Client: The target is a DUF433 domain-containing protein from candidate division MSBL1: MSEVKGKGSKIVKNEEVLGGKPRIEGTRIGVVDIVELYSELDYHPERIATELDLRIEQVFSALQYFYEHPNEIREEMKKRRNCSKNG

The starting design is a 92-residue minibinder: SEEEDEEEEEEVREFMKEFLANQLKKYEAWKKEKGLRGRVSPEEYREFRSELVKKHPRAQRIVKELRKAMFRGAPPSELLKLLRELKSILKQ

Modelled complex:
Amino acid sequence: MSEVKGKGSKIVKNEEVLGGKPRIEGTRIGVVDIVELYSELDYHPERIATELDLRIEQVFSALQYFYEHPNEIREEMKKRRNCSKNG
Amino acid sequence: SEEEDEEEEEEVREFMKEFLANQLKKYEAWKKEKGLRGRVSPEEYREFRSELVKKHPRAQRIVKELRKAMFRGAPPSELLKLLRELKSILKQ
Repeated sequence: MSEVKGKGSKIVKNEEVLGGKPRIEGTRIGVVDIVELYSELDYHPERIATELDLRIEQVFSALQYFYEHPNEIREEMKKRRNCSKNG
Repeated sequence: SEEEDEEEEEEVREFMKEFLANQLKKYEAWKKEKGLRGRVSPEEYREFRSELVKKHPRAQRIVKELRKAMFRGAPPSELLKLLRELKSILKQ
């Protein structure tokens, strides 16, 4: 149990990174990126971890964050789906 | 009704959080059982999934639907209907 890799799997927000969107600590990988792969594309957690070079615990932490803050993540997804970038 | 929708969504959220924690524990136990360490190959992970699906094939499909519905922001009443079906399968 003390060797559980959950410590490096925290979700953080920094305004200077991804505009303050929630992300895996130490990466530029947003919770939305992981949730989309898991929920829309039906990727399995280990595949997500492999493709994004994450530990599986980090993937699960992002999914946990989504279930704790679903409206926040859904709002990010709406912006992404409407991603006609204005200049 | 809108207040009930908020309570219904919270119920689904709490279940999914617990379900996800359980999935991680099952995955870790499976790795230990197979003597696997570190990152698992896609082929090995597919074996884990196959074992899960064999035990609860309907449950796995409904969880998949629930994941997609929550991601899309489906109404809480629809989420709860899926959750109730899932709980029914998992209990009996």

Where do they meet?

Consultant: On a mostly helical surface. The binder's first helix lies along target Phe60, Leu63, Gln64 and Tyr67. Its second helix and the preceding loop sit near target His44 and Glu46, and its third meets the stretch from target Val35 to Asp42, plus Met77. All structures and binding effects here are computed predictions, not experimental measurements.

Client: Binder Val63, in the third helix, has no steady target contact. Does changing Val63 to Trp improve binding?

Consultant: Yes, an improvement is predicted. The tryptophan hydrogen bonds to target Tyr38, probably because its indole spans a gap that valine cannot. This variant becomes the incumbent, the design that later changes build on.

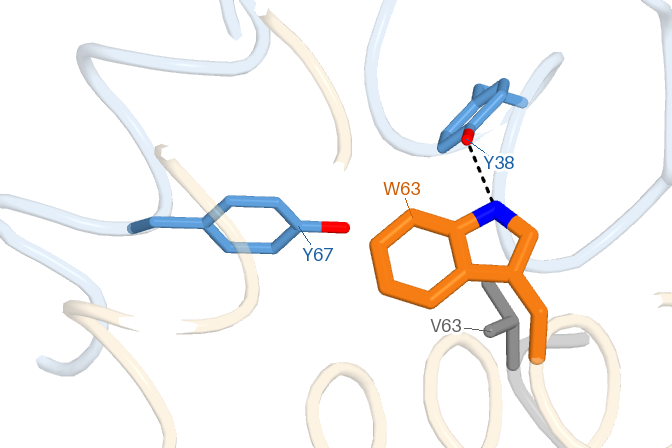
Binder Val63 to Trp, with the old side chain gray, the new one orange, and target Tyr38 and Tyr67 blue. Here and below, any dashes link polar atoms that lie close in one sampled model; the text counts only contacts that most of the models share.

Client: Is weaker binding expected from Trp63 to Phe, replacing that partner of target Tyr38?

Consultant: Yes, weaker binding is predicted. Phenylalanine only grazes Tyr38, which suggests that tryptophan's reach and ring NH matter beyond aromatic character alone. Trp63 stays.

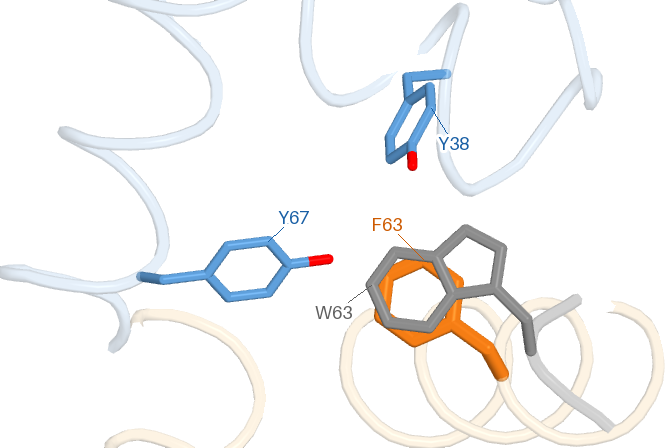
Binder Trp63 to Phe, beside target Tyr38 and Tyr67.

Client: Binder Arg49, in the second helix, hydrogen bonds to target His44. Binder Phe71, in the third, rests against target Val35, Glu36, Ser39, Glu40 and Met77. Does Arg49 to Tyr with Phe71 to Gln reduce affinity?

Consultant: Yes, predicted affinity falls, so neither is kept. The tyrosine lies against His44, and the glutamine hydrogen bonds to Ser39 and Glu40 but leaves Val35 and Glu36. Those bonds may not repay the lost ring packing, though either change could be responsible.

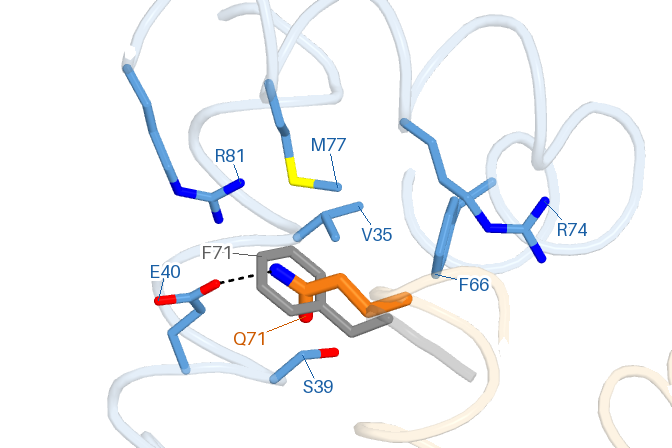
Binder Phe71 to Gln, with target Val35, Ser39, Glu40 and Met77.

Client: Had Phe71 to Gln come instead with Val12 to Ala, at a first-helix position without steady target contact, would the binder hold more firmly than the incumbent?

Consultant: No, less firmly in the predictions, and both are dropped. The alanine makes no steady contact either, while the glutamine retains only target Ser39 and Met77. That points toward the missing ring, although alanine could affect the binder's own fold.

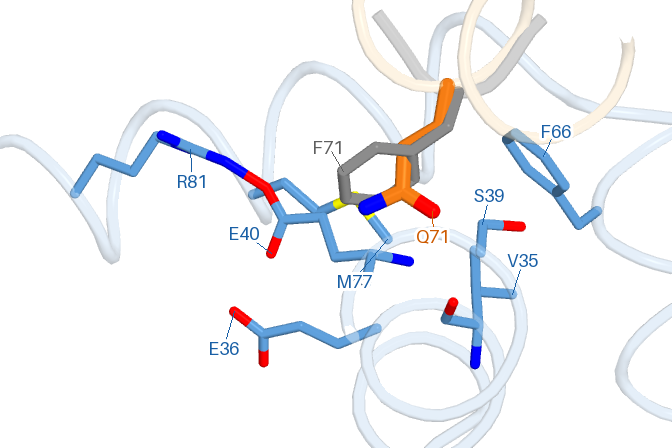
Binder Phe71 to Gln, with target Val35, Glu36, Ser39 and Met77.

Client: Binder Lys17, in the first helix, touches target Gln64, Tyr67 and Glu68, with a backbone hydrogen bond to Gln64 and a salt bridge to Glu68. Does binding survive Lys17 to Leu intact?

Consultant: Yes, modelled binding is about the same. Leucine touches the same residues without the polar bonds, so packing may be sufficient here. With no gain, the incumbent keeps Lys17.

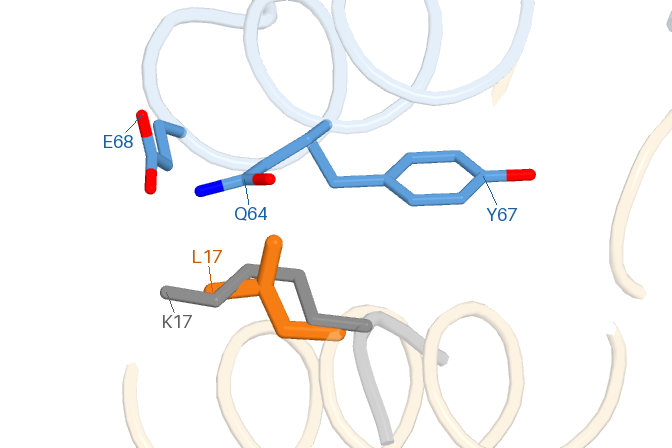
Binder Lys17 to Leu, beside target Gln64, Tyr67 and Glu68.

Client: Binder Arg46, in the second helix, has no steady contact. Binder Arg67, in the third, hydrogen bonds to the backbone of target Tyr38 and pairs with target Asp42. True or false: Arg46 to Glu with Arg67 to Lys binds less tightly than the incumbent.

Consultant: False; it is predicted to bind more tightly, and both changes carry forward. The glutamate gains a hydrogen bond to target His44. The lysine preserves arginine's interactions and also touches target Ser39. Either the added bond or a better fit of the shorter positive side chain could explain it.

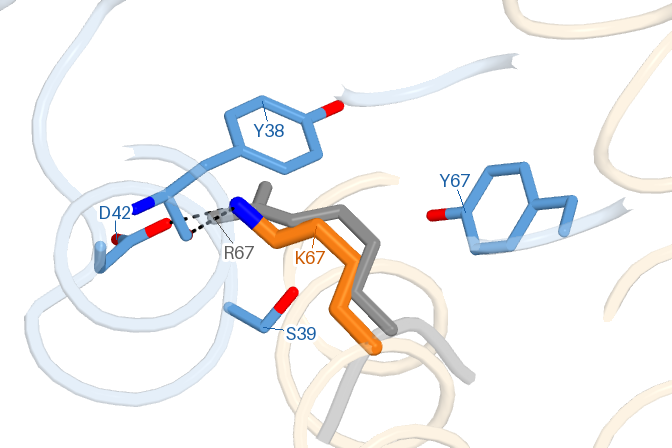
Binder Arg67 to Lys, with target Tyr38, Ser39 and Asp42.

Client: Binder Leu20, in the first helix, nestles among target Phe60, Leu63, Gln64 and Tyr67, while binder Trp63 bonds to target Tyr38. Is Leu20 to Tyr with Trp63 to Phe an improvement?

Consultant: No, a large regression is predicted, and the incumbent stands. The new tyrosine hydrogen bonds to Tyr38 and Tyr67 but loses Gln64, and the phenylalanine touches Tyr38 without bonding. Trp63 to Phe was already unfavorable alone; the larger drop suggests tyrosine also fits poorly in leucine's place.

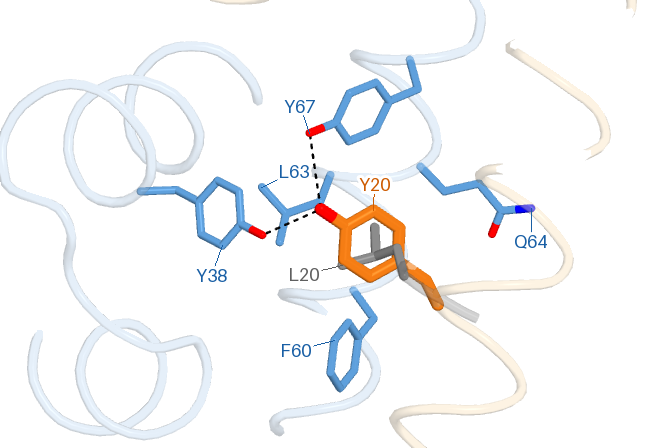
Binder Leu20 to Tyr, among target Tyr38, Phe60, Leu63, Gln64 and Tyr67.

Client: Binder Tyr45, in the second helix, lies against target His44, Pro45 and Glu46. Would one expect Tyr45 to Lys to bind less well?

Consultant: No, comparable binding is expected. Lysine forms a salt bridge with target Glu46 and a hydrogen bond to target Thr50. These may offset the reduced packing and the loss of binder Arg39's bonds to the target backbone. Tyr45 stays.

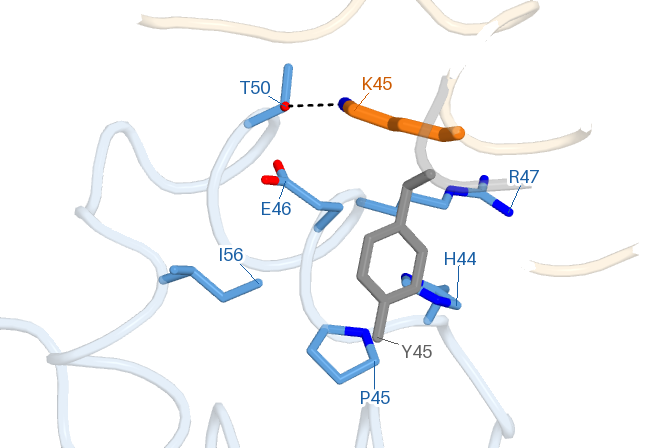
Binder Tyr45 to Lys, with target His44, Pro45, Glu46 and Thr50.

Client: Next to binder Leu20 and its largely hydrophobic site, binder Ala21 just brushes target Gln64. Does Leu20 to Phe with Ala21 to Gln reduce affinity?

Consultant: Yes, computed affinity drops sharply, so neither is kept. The phenylalanine loses target Phe60, and the glutamine still hardly reaches Gln64. Further along the helix, binder Glu9 and Arg13 lose contacts. A bulky ring may shift the helix, though its effect is not isolated.

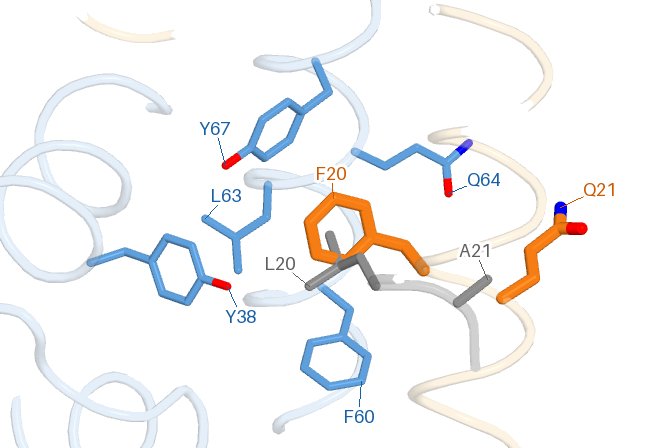
Binder Leu20 to Phe and Ala21 to Gln, with target Phe60, Leu63, Gln64 and Tyr67.

Client: Binder Glu9, in the first helix, forms a salt bridge with target Arg74. Binder Arg39, in the loop, pairs with target Asp53 and bonds to the backbone of target Ala49 and Leu54. With Glu9 to Gln and Arg39 to Pro, would the binder hold more firmly?

Consultant: No, the predicted hold is weaker, and the incumbent remains. Neither new residue makes steady contact. Both charges are gone and proline cannot donate hydrogen bonds, so lost polar interactions are the likely cause, with each change's share unknown.

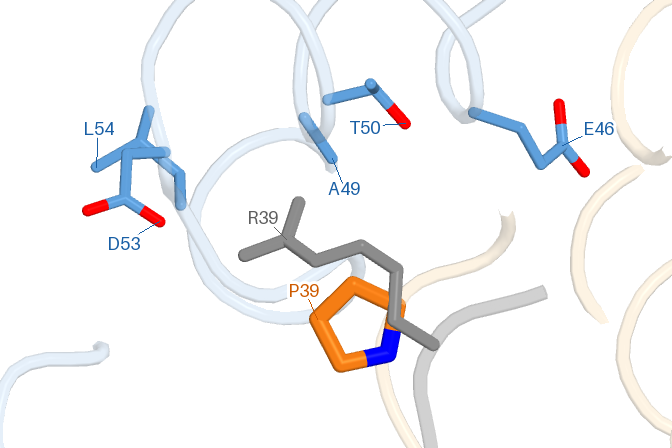
Binder Arg39 to Pro, near target Ala49, Asp53 and Leu54.

Client: In the binder's first helix, Leu24 touches target Phe60, and Glu28 sits near the likewise negative target Glu57. Does binding survive Leu24 to Gln with Glu28 to Tyr?

Consultant: Yes, and it is predicted to improve, making this the incumbent. The glutamine still touches Phe60, and the tyrosine hydrogen bonds to Glu57. Replacing charge repulsion with a bond is a plausible reason, but the glutamine may contribute too.

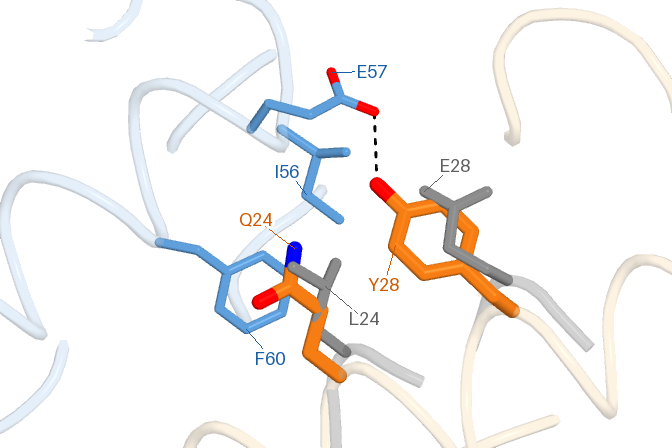
Binder Leu24 to Gln and Glu28 to Tyr, with target Ile56, Glu57 and Phe60.

Client: Binder Arg49 now bonds to target Asp42 and touches target His44, and binder Phe71's patch includes target Phe66. True or false: on this incumbent, Arg49 to Tyr with Phe71 to Gln binds less tightly.

Consultant: True, according to the predictions, so both are set aside. The tyrosine has no steady contact, and the glutamine hydrogen bonds to target Glu40 but loses target Glu36 and Phe66. The missing salt bridge to Asp42 and the reduced packing could both matter.

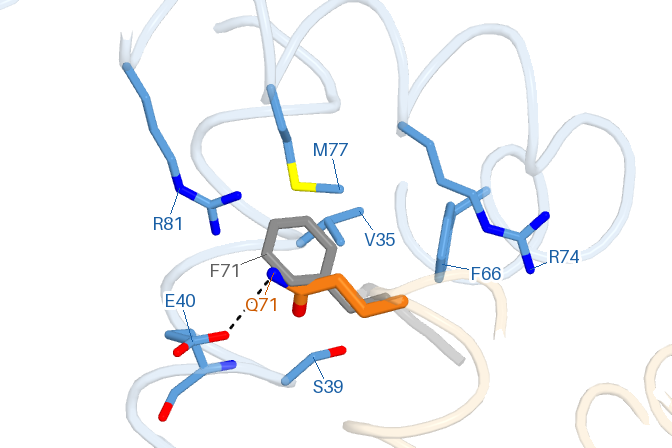
Binder Phe71 to Gln, with target Val35, Glu40, Phe66 and Met77.

Client: Does Leu20 to Phe, in the site by target Phe60, improve binding when combined with Arg49 to Asp, which replaces a partner of target Asp42?

Consultant: No, a regression is predicted, and neither is kept. The aspartate loses Asp42 and scarcely reaches target His44; a negative charge probably suits this acidic spot poorly. The phenylalanine retains all of leucine's partners, including Phe60, so its own contacts do not explain any cost here.

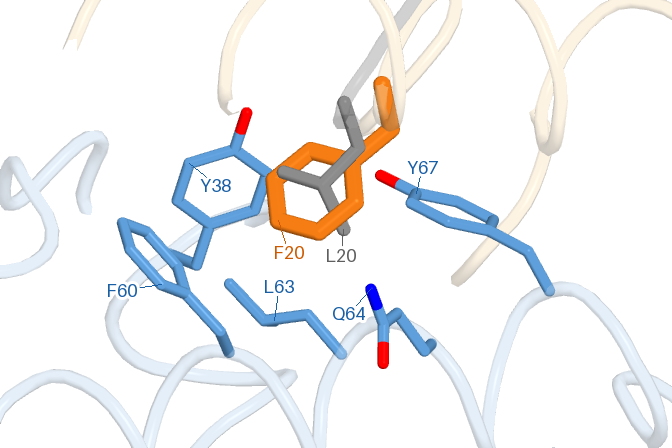
Binder Leu20 to Phe, among target Phe60, Leu63, Gln64 and Tyr67.

Client: Binder Gly73, in a loop, grazes target Arg74, and binder Leu79, in the fourth helix, has no steady contact. Is weaker binding predicted for Gly73 to Glu with Leu79 to Ile?

Consultant: No, similar binding is expected, and the incumbent stays. The glutamate lies against Arg74 and pairs with target Lys78, while the isoleucine only brushes Arg74. The new salt bridge may be worth little, or be offset by packing lost along the binder's third helix.

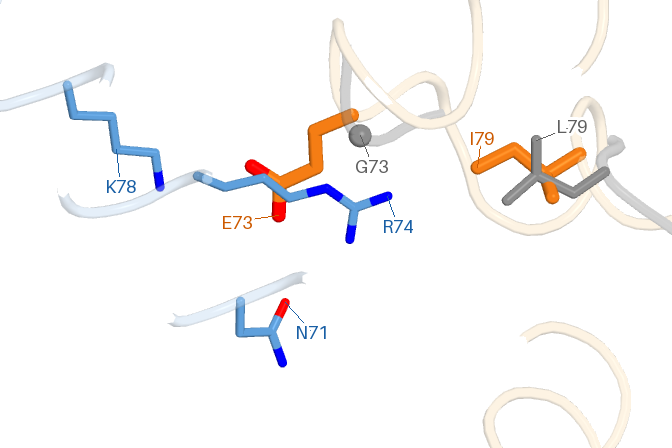
Binder Gly73 to Glu and Leu79 to Ile, near target Asn71, Arg74 and Lys78.

Client: Binder Tyr45 now touches target Ile56 as well as His44, Pro45 and Glu46, and binder Phe71 still covers the patch around target Val35. Would Tyr45 to Lys with Phe71 to Gln give a firmer hold?

Consultant: No, a looser one is predicted, so both are dropped. The lysine touches only Glu46, and the glutamine bonds to target Glu40 but loses target Glu36 and Phe66. Since lysine alone was neutral on an earlier incumbent, losing the Phe71 ring is the likelier cause.

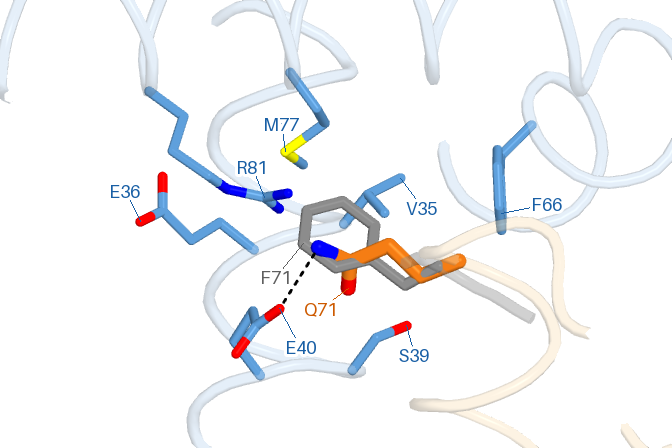
Binder Phe71 to Gln, with target Val35, Glu36, Glu40 and Phe66.

Client: Take binder Arg49, paired with target Asp42, and binder Phe71 on that same patch. Had they been changed, Arg49 to Ile and Phe71 to Lys, would the binder hold more firmly?

Consultant: No, far less firmly in the predictions. The isoleucine retains only target His44, and the lysine only target Glu40. Despite the nearby acidic residues, a positive charge seems a poor substitute for the ring's broad packing, and losing the Asp42 salt bridge may add to the cost.

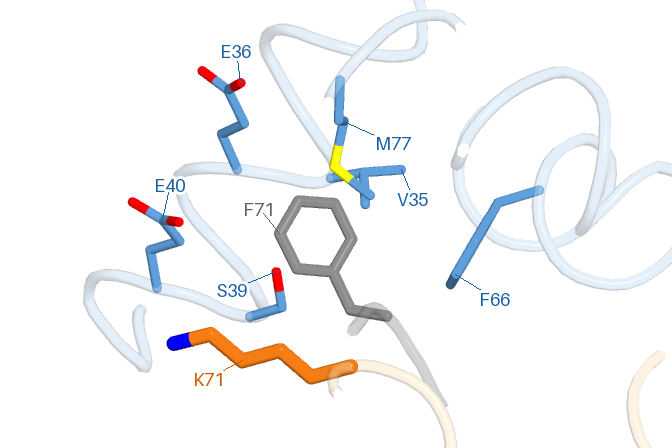
Binder Phe71 to Lys, with target Val35, Glu36, Glu40 and Met77.

Client: Which design comes out best overall?

Consultant: The incumbent carrying Leu24 to Gln, Glu28 to Tyr, Arg46 to Glu, Val63 to Trp and Arg67 to Lys. Its interface is modelled with confidence, and it is predicted to bind far better than the start. Its sequence is: SEEEDEEEEEEVREFMKEFLANQQKKYYAWKKEKGLRGRVSPEEYEEFRSELVKKHPRAQRIWKELKKAMFRGAPPSELLKLLRELKSILKQ

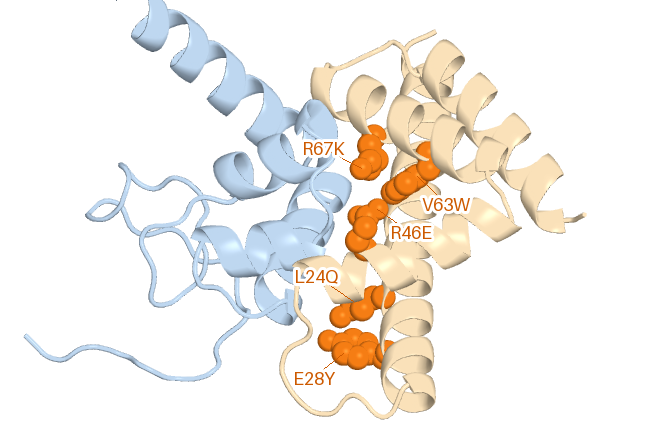
The whole final complex, with the target pale blue, the binder pale orange, and side chains that differ from the start as orange spheres.

Client: What does this target want from a binder?

Consultant: The predictions favor well-fitted hydrophobic side chains surrounded by complementary polar ones. The clearest case is tryptophan at binder position 63, which bonds to target Tyr38 and beats both valine and phenylalanine. They also favor binder Phe71 against target Val35, Phe66 and Met77, and binder Leu20 among target Phe60, Leu63 and Tyr67, though that evidence comes from paired changes.

Around these, again judging from pairs, they favor positive binder residues at 49 and 67 facing target Asp42, binder Arg39 reaching the target backbone, binder Tyr28 with Gln24 by target Glu57 and Phe60, and binder Glu46 together with Lys67. Binder positions 17 and 45 tolerate leucine and lysine respectively.

They argue against glutamine or lysine at binder position 71, aromatic rings at 20, and acidic side chains facing target Asp42 or Glu57. Above all, avoid trading broad packing for a new hydrogen bond, which repeatedly accompanies weaker predicted binding here.